Scientist: The target is sigma-70 region 2 from Eubacteriales: MNNRKLNKMMLDLKFGENVLADIYSETRKVVYAFVLTYVQRKEDAEDVMQETYIRVQSGIAGYNEGNALAWILQIAKNLAINLRYKAKREVAVDYSENEALFGSYGLSEDSVATKALLTKLDRDRSRIVVLHLLAGYKFREISTMLDIPQSTVRWMYGEALKTLKDALEKEEQI

The starting binder is a nanobody, numbered sequentially along its chain: QVQLQESGGGLVQAGGSLRLSCAASGNIFILALMGWYRQAPGKEREFVAAILNDGITFYADSVKGRFTISRDNAKNTVYLQMNSLKPEDTAVYYCASILFGYWGQGTQVTVSS

Co-folded model of the target and the binder:
Amino acid sequence: MNNRKLNKMMLDLKFGENVLADIYSETRKVVYAFVLTYVQRKEDAEDVMQETYIRVQSGIAGYNEGNALAWILQIAKNLAINLRYKAKREVAVDYSENEALFGSYGLSEDSVATKALLTKLDRDRSRIVVLHLLAGYKFREISTMLDIPQSTVRWMYGEALKTLKDALEKEEQI
Amino acid sequence: QVQLQESGGGLVQAGGSLRLSCAASGNIFILALMGWYRQAPGKEREFVAAILNDGITFYADSVKGRFTISRDNAKNTVYLQMNSLKPEDTAVYYCASILFGYWGQGTQVTVSS
Repeated sequence: MNNRKLNKMMLDLKFGENVLADIYSETRKVVYAFVLTYVQRKEDAEDVMQETYIRVQSGIAGYNEGNALAWILQIAKNLAINLRYKAKREVAVDYSENEALFGSYGLSEDSVATKALLTKLDRDRSRIVVLHLLAGYKFREISTMLDIPQSTVRWMYGEALKTLKDALEKEEQI
Repeated sequence: QVQLQESGGGLVQAGGSLRLSCAASGNIFILALMGWYRQAPGKEREFVAAILNDGITFYADSVKGRFTISRDNAKNTVYLQMNSLKPEDTAVYYCASILFGYWGQGTQVTVSS
């Protein structure tokens, strides 16, 4: 993961450069995939995305050099959790409604592997996969972020890889 | 956006070897799951091999033991080493960014008997 480039953009933003759009472009797909593990409705995900980057800009004075993507994902998580508390509790995701939304954010709606990550895994396994596979976090870091024991994070990731393997082989038959 | 460029295809005799390369550019997390698919004339495109950014690999049963996928993250390049080639391996081989649905233009591999 190009964390050095993202850290430079964050520091540039902190020191007054107009680079929020560049930060959005570099991070939006991972942040959106992560947000979808907390909320199911397109409108809710779009609201969390917009508010996340507003908070990145308004809170940038508090950013210290480190894992820039983790800092942004924590903002997105907090916003998604707060939105979920205001709405009724979880409803089962209607995958067919979400396929067009995935395409608009650059995730392939036709990929069986993408569908497996977002619909066939429980929420904790999906979060672990997004954080480790897409965002590049180590299992220790994910354990801290999700408040799940590290050994459990590692085991859940291994189970998710089995699902991914099956999805890849299923695309082979198409 | 993402740009995927395959190279290394060609004509080879059965039992021979080829090494395919895929030069990738774009947002670095898009490269998290890279792979190769192939399509023979009159057949559906099929999975060949995939590799995660941490080095974990997946293979179709038809190529296990003969093909090896690898990657060089510093160069954003994915490789497919194809050994013990058979006429049944004749196809256009496509590099893919699998989760995001990006595909290269394809490179022809022809294995003569």

All structures and outcomes here are computed, so they are plausible predictions that no measurement has checked.

In the binder's CDR2, Leu52 rests on target Leu133 and Ile56 on target Leu161. What would you expect from L52Y with I56L?

Colleague: Expect much weaker binding, probably. The model finds no reliable pose, so the starting design remains the parent. Tyrosine may be too bulky beside Leu133, though either edit could be responsible.

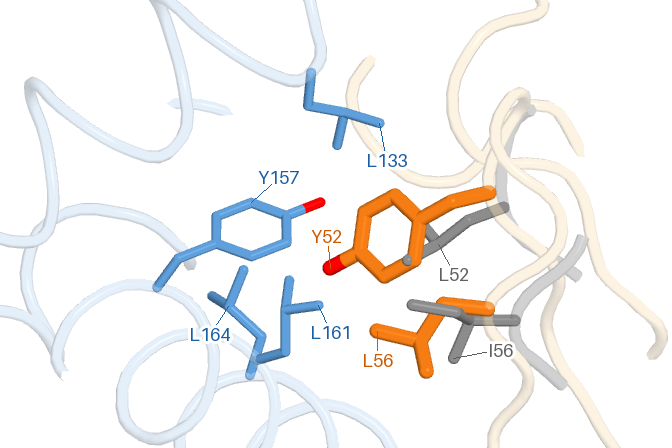
L52Y and I56L near target Leu133, Tyr157, Leu161 and Leu164, with old side chains gray, new ones orange and target residues blue. These views use one predicted model apiece and draw its polar contacts as dashes; the text goes by what most predictions agree on, which may be fewer bonds.

Scientist: Binder Asn53 hydrogen-bonds to the backbone of target Leu133, while Phe100 in CDR3 lies against target Lys29, Gly106, Leu107 and Leu134. Should I expect N53S with F100D to leave binding intact, or change it?

Colleague: Change it, for the better, by prediction, so this mutant becomes the parent. Ser53 keeps the hydrogen bond, and Asp100 forms a salt bridge with Lys29, although it sits near the like-charged target Asp110. Binder Tyr37 gains a hydrogen bond to the backbone of target Leu168, while CDR3 loses those to target Ser108 and Ser111. Pairing with the lysine may help, but neither edit is isolated.

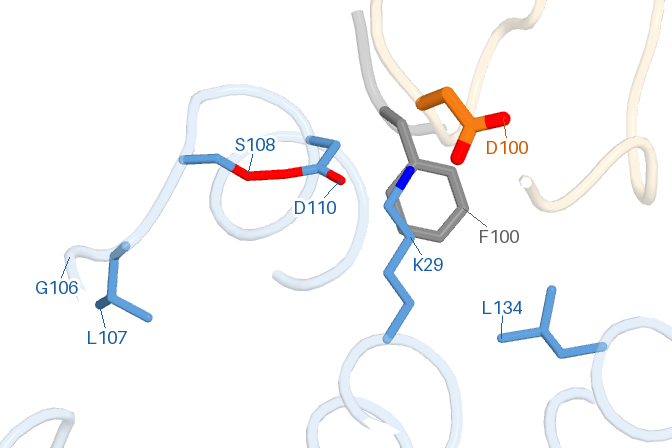
F100D with target Lys29, Gly106, Leu107, Ser108, Asp110 and Leu134.

Scientist: Binder Ile56 touches target Leu161, and Phe58 covers Leu161, Lys165 and Leu168 on the same helix. Does I56F with F58S help or hurt?

Colleague: It hurts badly in the prediction, leaving no trustworthy pose. Serine probably cannot cover those leucines, and a ring at 56 may not compensate.

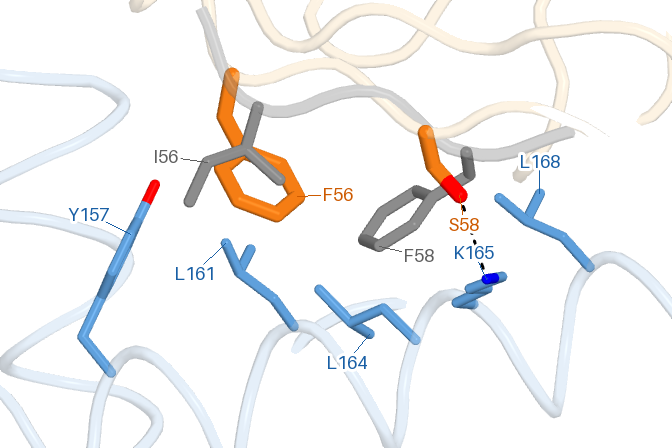
I56F and F58S with target Tyr157, Leu161, Leu164, Lys165 and Leu168.

Scientist: In CDR1, Ile30 contacts target Lys29 and Leu134, and Leu33 contacts target Leu168. What would you expect from I30Q with L33E?

Colleague: Expect far weaker binding, likely, as no convincing complex emerges. Burying glutamate's charge among leucines would be costly, though the glutamine could contribute too.

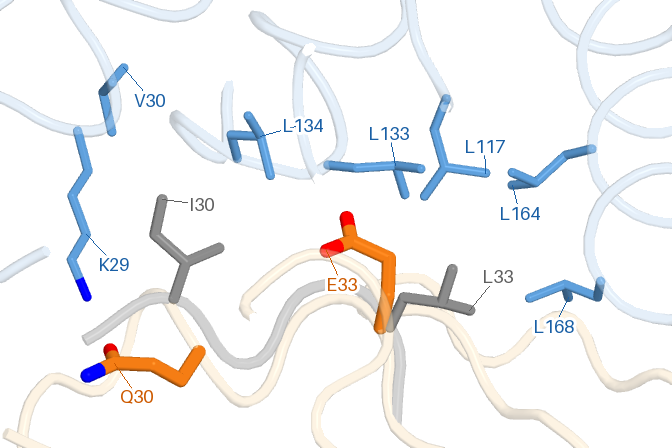
I30Q and L33E overlaid on the parent's pose, with target Lys29, Leu133, Leu134 and Leu168.

Scientist: Binder Ile28 has no stable contact, and Ser53 bonds to the backbone of target Leu133. Would I28L with S53D leave binding intact, or change it?

Colleague: Change it, for the worse, the model suggests, so the parent stays. Leu28 finds no steady partner either, Asp53 only grazes Leu133, and binder Asp54 loses its hydrogen bond to target His132. Asparagine and serine can donate a hydrogen bond to a backbone carbonyl, whereas charged aspartate cannot, which may explain the loss.

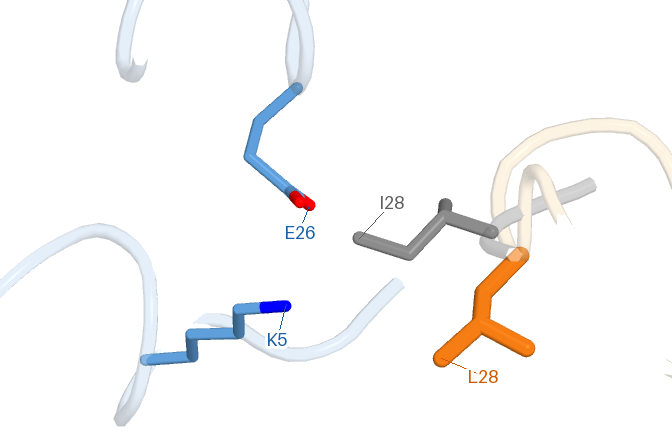
I28L with target Lys5 and Glu26.

Scientist: Binder Phe29 just brushes target Lys29, and Leu52 sits on target Leu133. Does F29L with L52Y help or hurt?

Colleague: It is predicted to hurt severely, with no dependable pose. Tyrosine at 52 has now accompanied this result with different partner edits, which strengthens the suspicion of crowding.

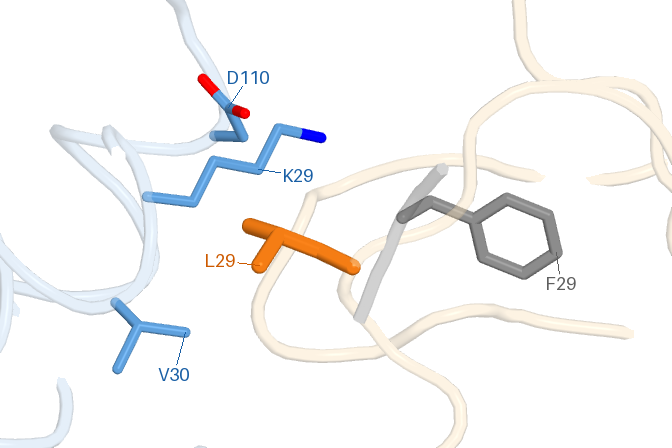
F29L overlaid on the parent's pose, with target Lys29, Val30 and Asp110.

Scientist: Binder Leu33 meets target Leu168. In CDR3, Leu99 leans on target Leu117 and hydrogen-bonds through its backbone to target Thr114. What would you expect from L33E with L99F?

Colleague: Expect much weaker binding, probably, since the model cannot place the binder with confidence. Glutamate again faces a greasy surface, and phenylalanine may fit poorly where leucine sat.

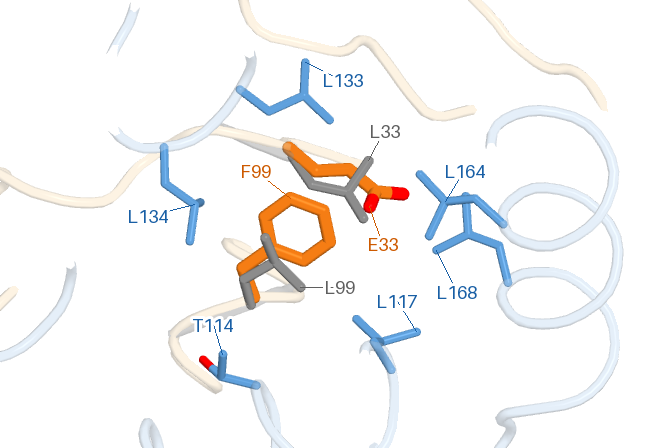
L33E and L99F overlaid on the parent's pose, with target Thr114, Leu117, Leu164 and Leu168.

Scientist: Binder Ile98 touches target Leu168, and Asp100 pairs with target Lys29, close to target Asp110. Should I expect I98V with D100S to leave binding intact, or change it?

Colleague: Leave it about intact, by prediction, and the parent is kept. Val98 still touches Leu168 and reaches target Ile174, while Ser100 only skims target Asp110 and Ala113. The salt bridge seems dispensable here, perhaps because repulsion from Asp110 disappears with it.

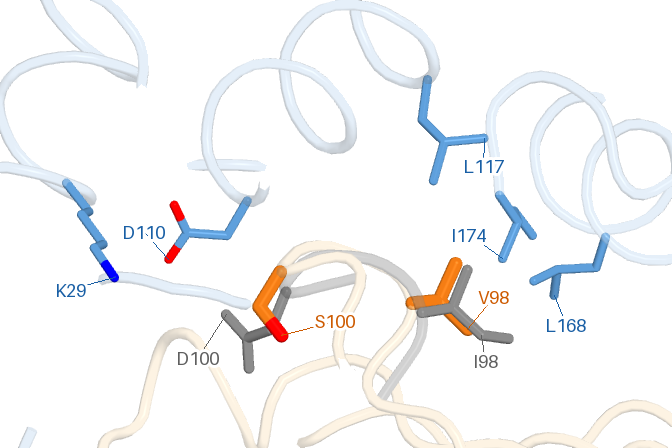
I98V and D100S with target Lys29, Asp110, Leu117, Leu168 and Ile174.

Scientist: Binder Phe29 lightly touches target Lys29, and Phe58 spans target Leu161, Lys165 and Leu168. Does F29V with F58W help or hurt?

Colleague: Neither, in the model, so the edits are not kept. Val29 stays marginal. Trp58 adds target Leu164, but binder Tyr37 loses its hydrogen bond to Leu168. The helix apparently accommodates a larger ring without a net gain.

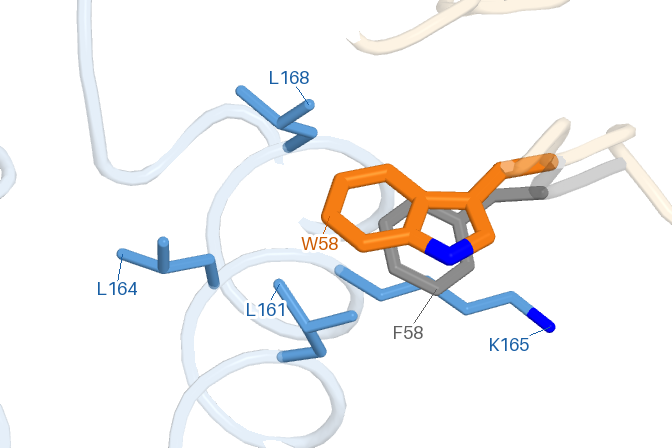
F58W with target Leu161, Leu164, Lys165 and Leu168.

Scientist: Binder Leu33 lies on target Leu168, and Leu99 holds target Thr114 and Leu117. What would you expect from L33M with L99E?

Colleague: Expect far weaker binding, likely, with no credible pose. Methionine preserves hydrophobic character, so a charge beside Leu117 is the likelier problem.

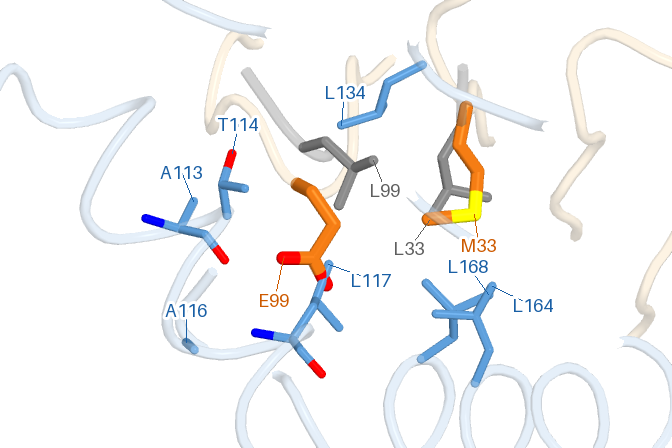
L33M and L99E overlaid on the parent's pose, with target Ala113, Thr114, Leu117 and Leu168.

Scientist: Binder Leu33 contacts target Leu168, and Ile56 contacts target Leu161. Would L33M with I56T leave binding intact, or change it?

Colleague: Change it, for the better, according to the prediction, making this the new parent. Both contacts survive, and binder Ile28 reaches target Met1, though Tyr37 loses its hydrogen bond to Leu168. These shifts don't clearly explain the gain. Methionine is evidently acceptable at 33, which points further to L99E in the previous mutant.

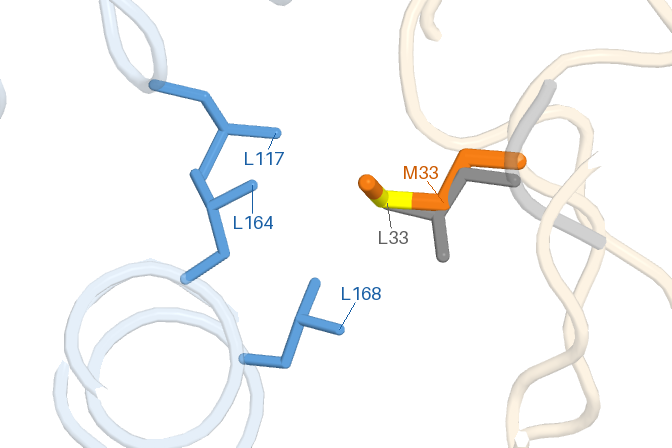
L33M with target Leu117, Leu164 and Leu168.

Scientist: Binder Phe29 now rests on target Lys29 and Leu134, with Leu52 still on target Leu133. Does F29E with L52W help or hurt?

Colleague: It hurts greatly in the model, which settles on no reliable pose. Every aromatic tried at 52 has fared this way, suggesting limited room, although glutamate near Leu134 may also cost something.

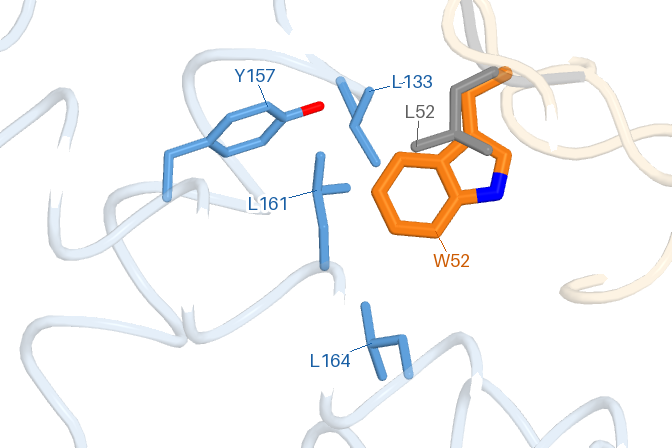
L52W with target Leu133, Tyr157, Leu161 and Leu164.

Scientist: Binder Ile30 has no lasting contact in this parent, and Ile98 touches target Leu168. What would you expect from I30S with I98L?

Colleague: Expect stronger binding, probably, and this becomes the parent. Ser30 grazes target Lys29. Leu98 keeps Leu168 and adds a backbone hydrogen bond to target Ser111, while binder Met33 gains target Ala113 and Leu133. Leucine's different branching may seat CDR3 better, but the credit belongs to the pair.

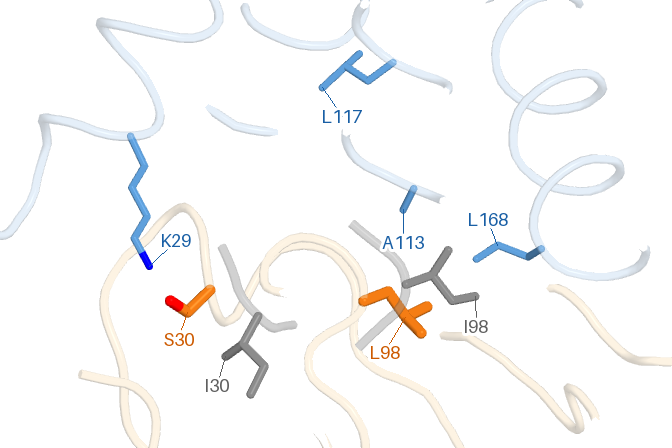
I30S and I98L with target Lys29, Ala113, Leu117 and Leu168.

Scientist: Binder Asn27 in CDR1 lies against target Glu26, and Leu98 engages target Ser111 and Leu168. Should I expect N27T with L98P to leave binding intact, or change it?

Colleague: Change it, much for the worse, by prediction. The binder adopts a different pose, with Pro98 on target Ile148 and Thr27 lacking a steady partner. Proline has no backbone NH and restricts the loop's shape, which plausibly disrupts CDR3.

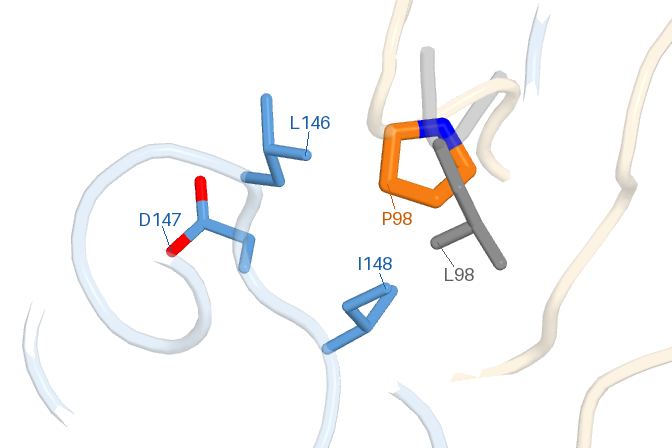
L98P, parent and mutant superimposed, with target Leu146, Asp147 and Ile148.

Scientist: Binder Gly26 barely reaches target Asn2, and Asn27 touches target Glu26. Does G26F with N27E help or hurt?

Colleague: It is expected to hurt. Neither new residue holds a contact, and binder Met33 loses target Ala113 and Leu133. Glu26 may repel the new glutamate, or replacing glycine may reshape CDR1.

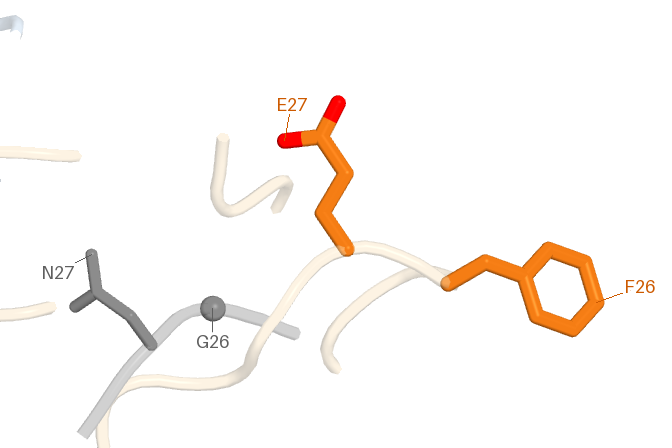
G26F and N27E, with parent and mutant superimposed.

Scientist: Binder Phe58 covers target Leu161, Lys165 and Leu168. Leu99 sits against target Ala113 and Thr114, with backbone hydrogen bonds to Ser111 and Thr114. What would you expect from F58W with L99H?

Colleague: Expect much weaker binding, likely. Trp58 again adds target Leu164. His99 keeps the Thr114 bond and touches target Leu134, but loses Ser111 and Ala113, and binder Asp100 loses its salt bridge. Since tryptophan was tolerated earlier, histidine is the stronger suspect.

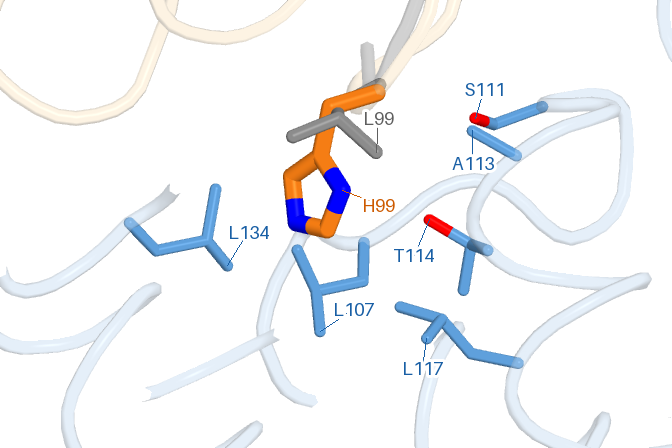
L99H with target Leu107, Ser111, Ala113, Thr114, Leu117 and Leu134.

Scientist: Which design is best overall?

Colleague: The parent carrying I30S, L33M, N53S, I56T, I98L and F100D, which has a confidently modelled interface and is predicted to bind far better than the start: QVQLQESGGGLVQAGGSLRLSCAASGNIFSLAMMGWYRQAPGKEREFVAAILSDGTTFYADSVKGRFTISRDNAKNTVYLQMNSLKPEDTAVYYCASLLDGYWGQGTQVTVSS

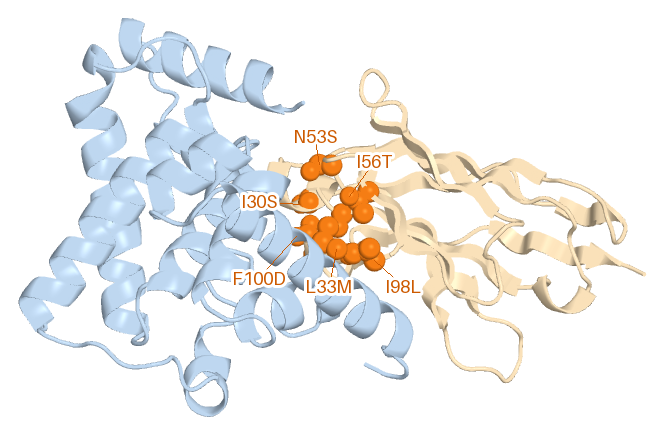
The whole final complex, with the target pale blue, the binder pale orange and side chains that differ from the start as orange spheres.

Scientist: What does this target want from a binder?

Colleague: The predictions favor hydrophobic side chains of moderate size on its leucine-rich helices. That means binder Leu52 and Met33 on target Leu133, Leu98 on target Leu168, and Leu99 by target Ala113 and Thr114. They also favor an aromatic at 58 across target Leu161, Lys165 and Leu168, with threonine sufficient at 56.

Around that core, they favor a neutral hydrogen-bond donor at binder position 53 and a CDR3 backbone able to bond with target Ser111 and Thr114. Aspartate at 100 pairs with target Lys29, though serine appears acceptable.

They argue against aromatics at binder position 52, acids at 27, 33 or 53, serine at 58, proline at 98, and glutamate, phenylalanine or histidine at 99. Because the edits came in pairs, each preference remains an inference.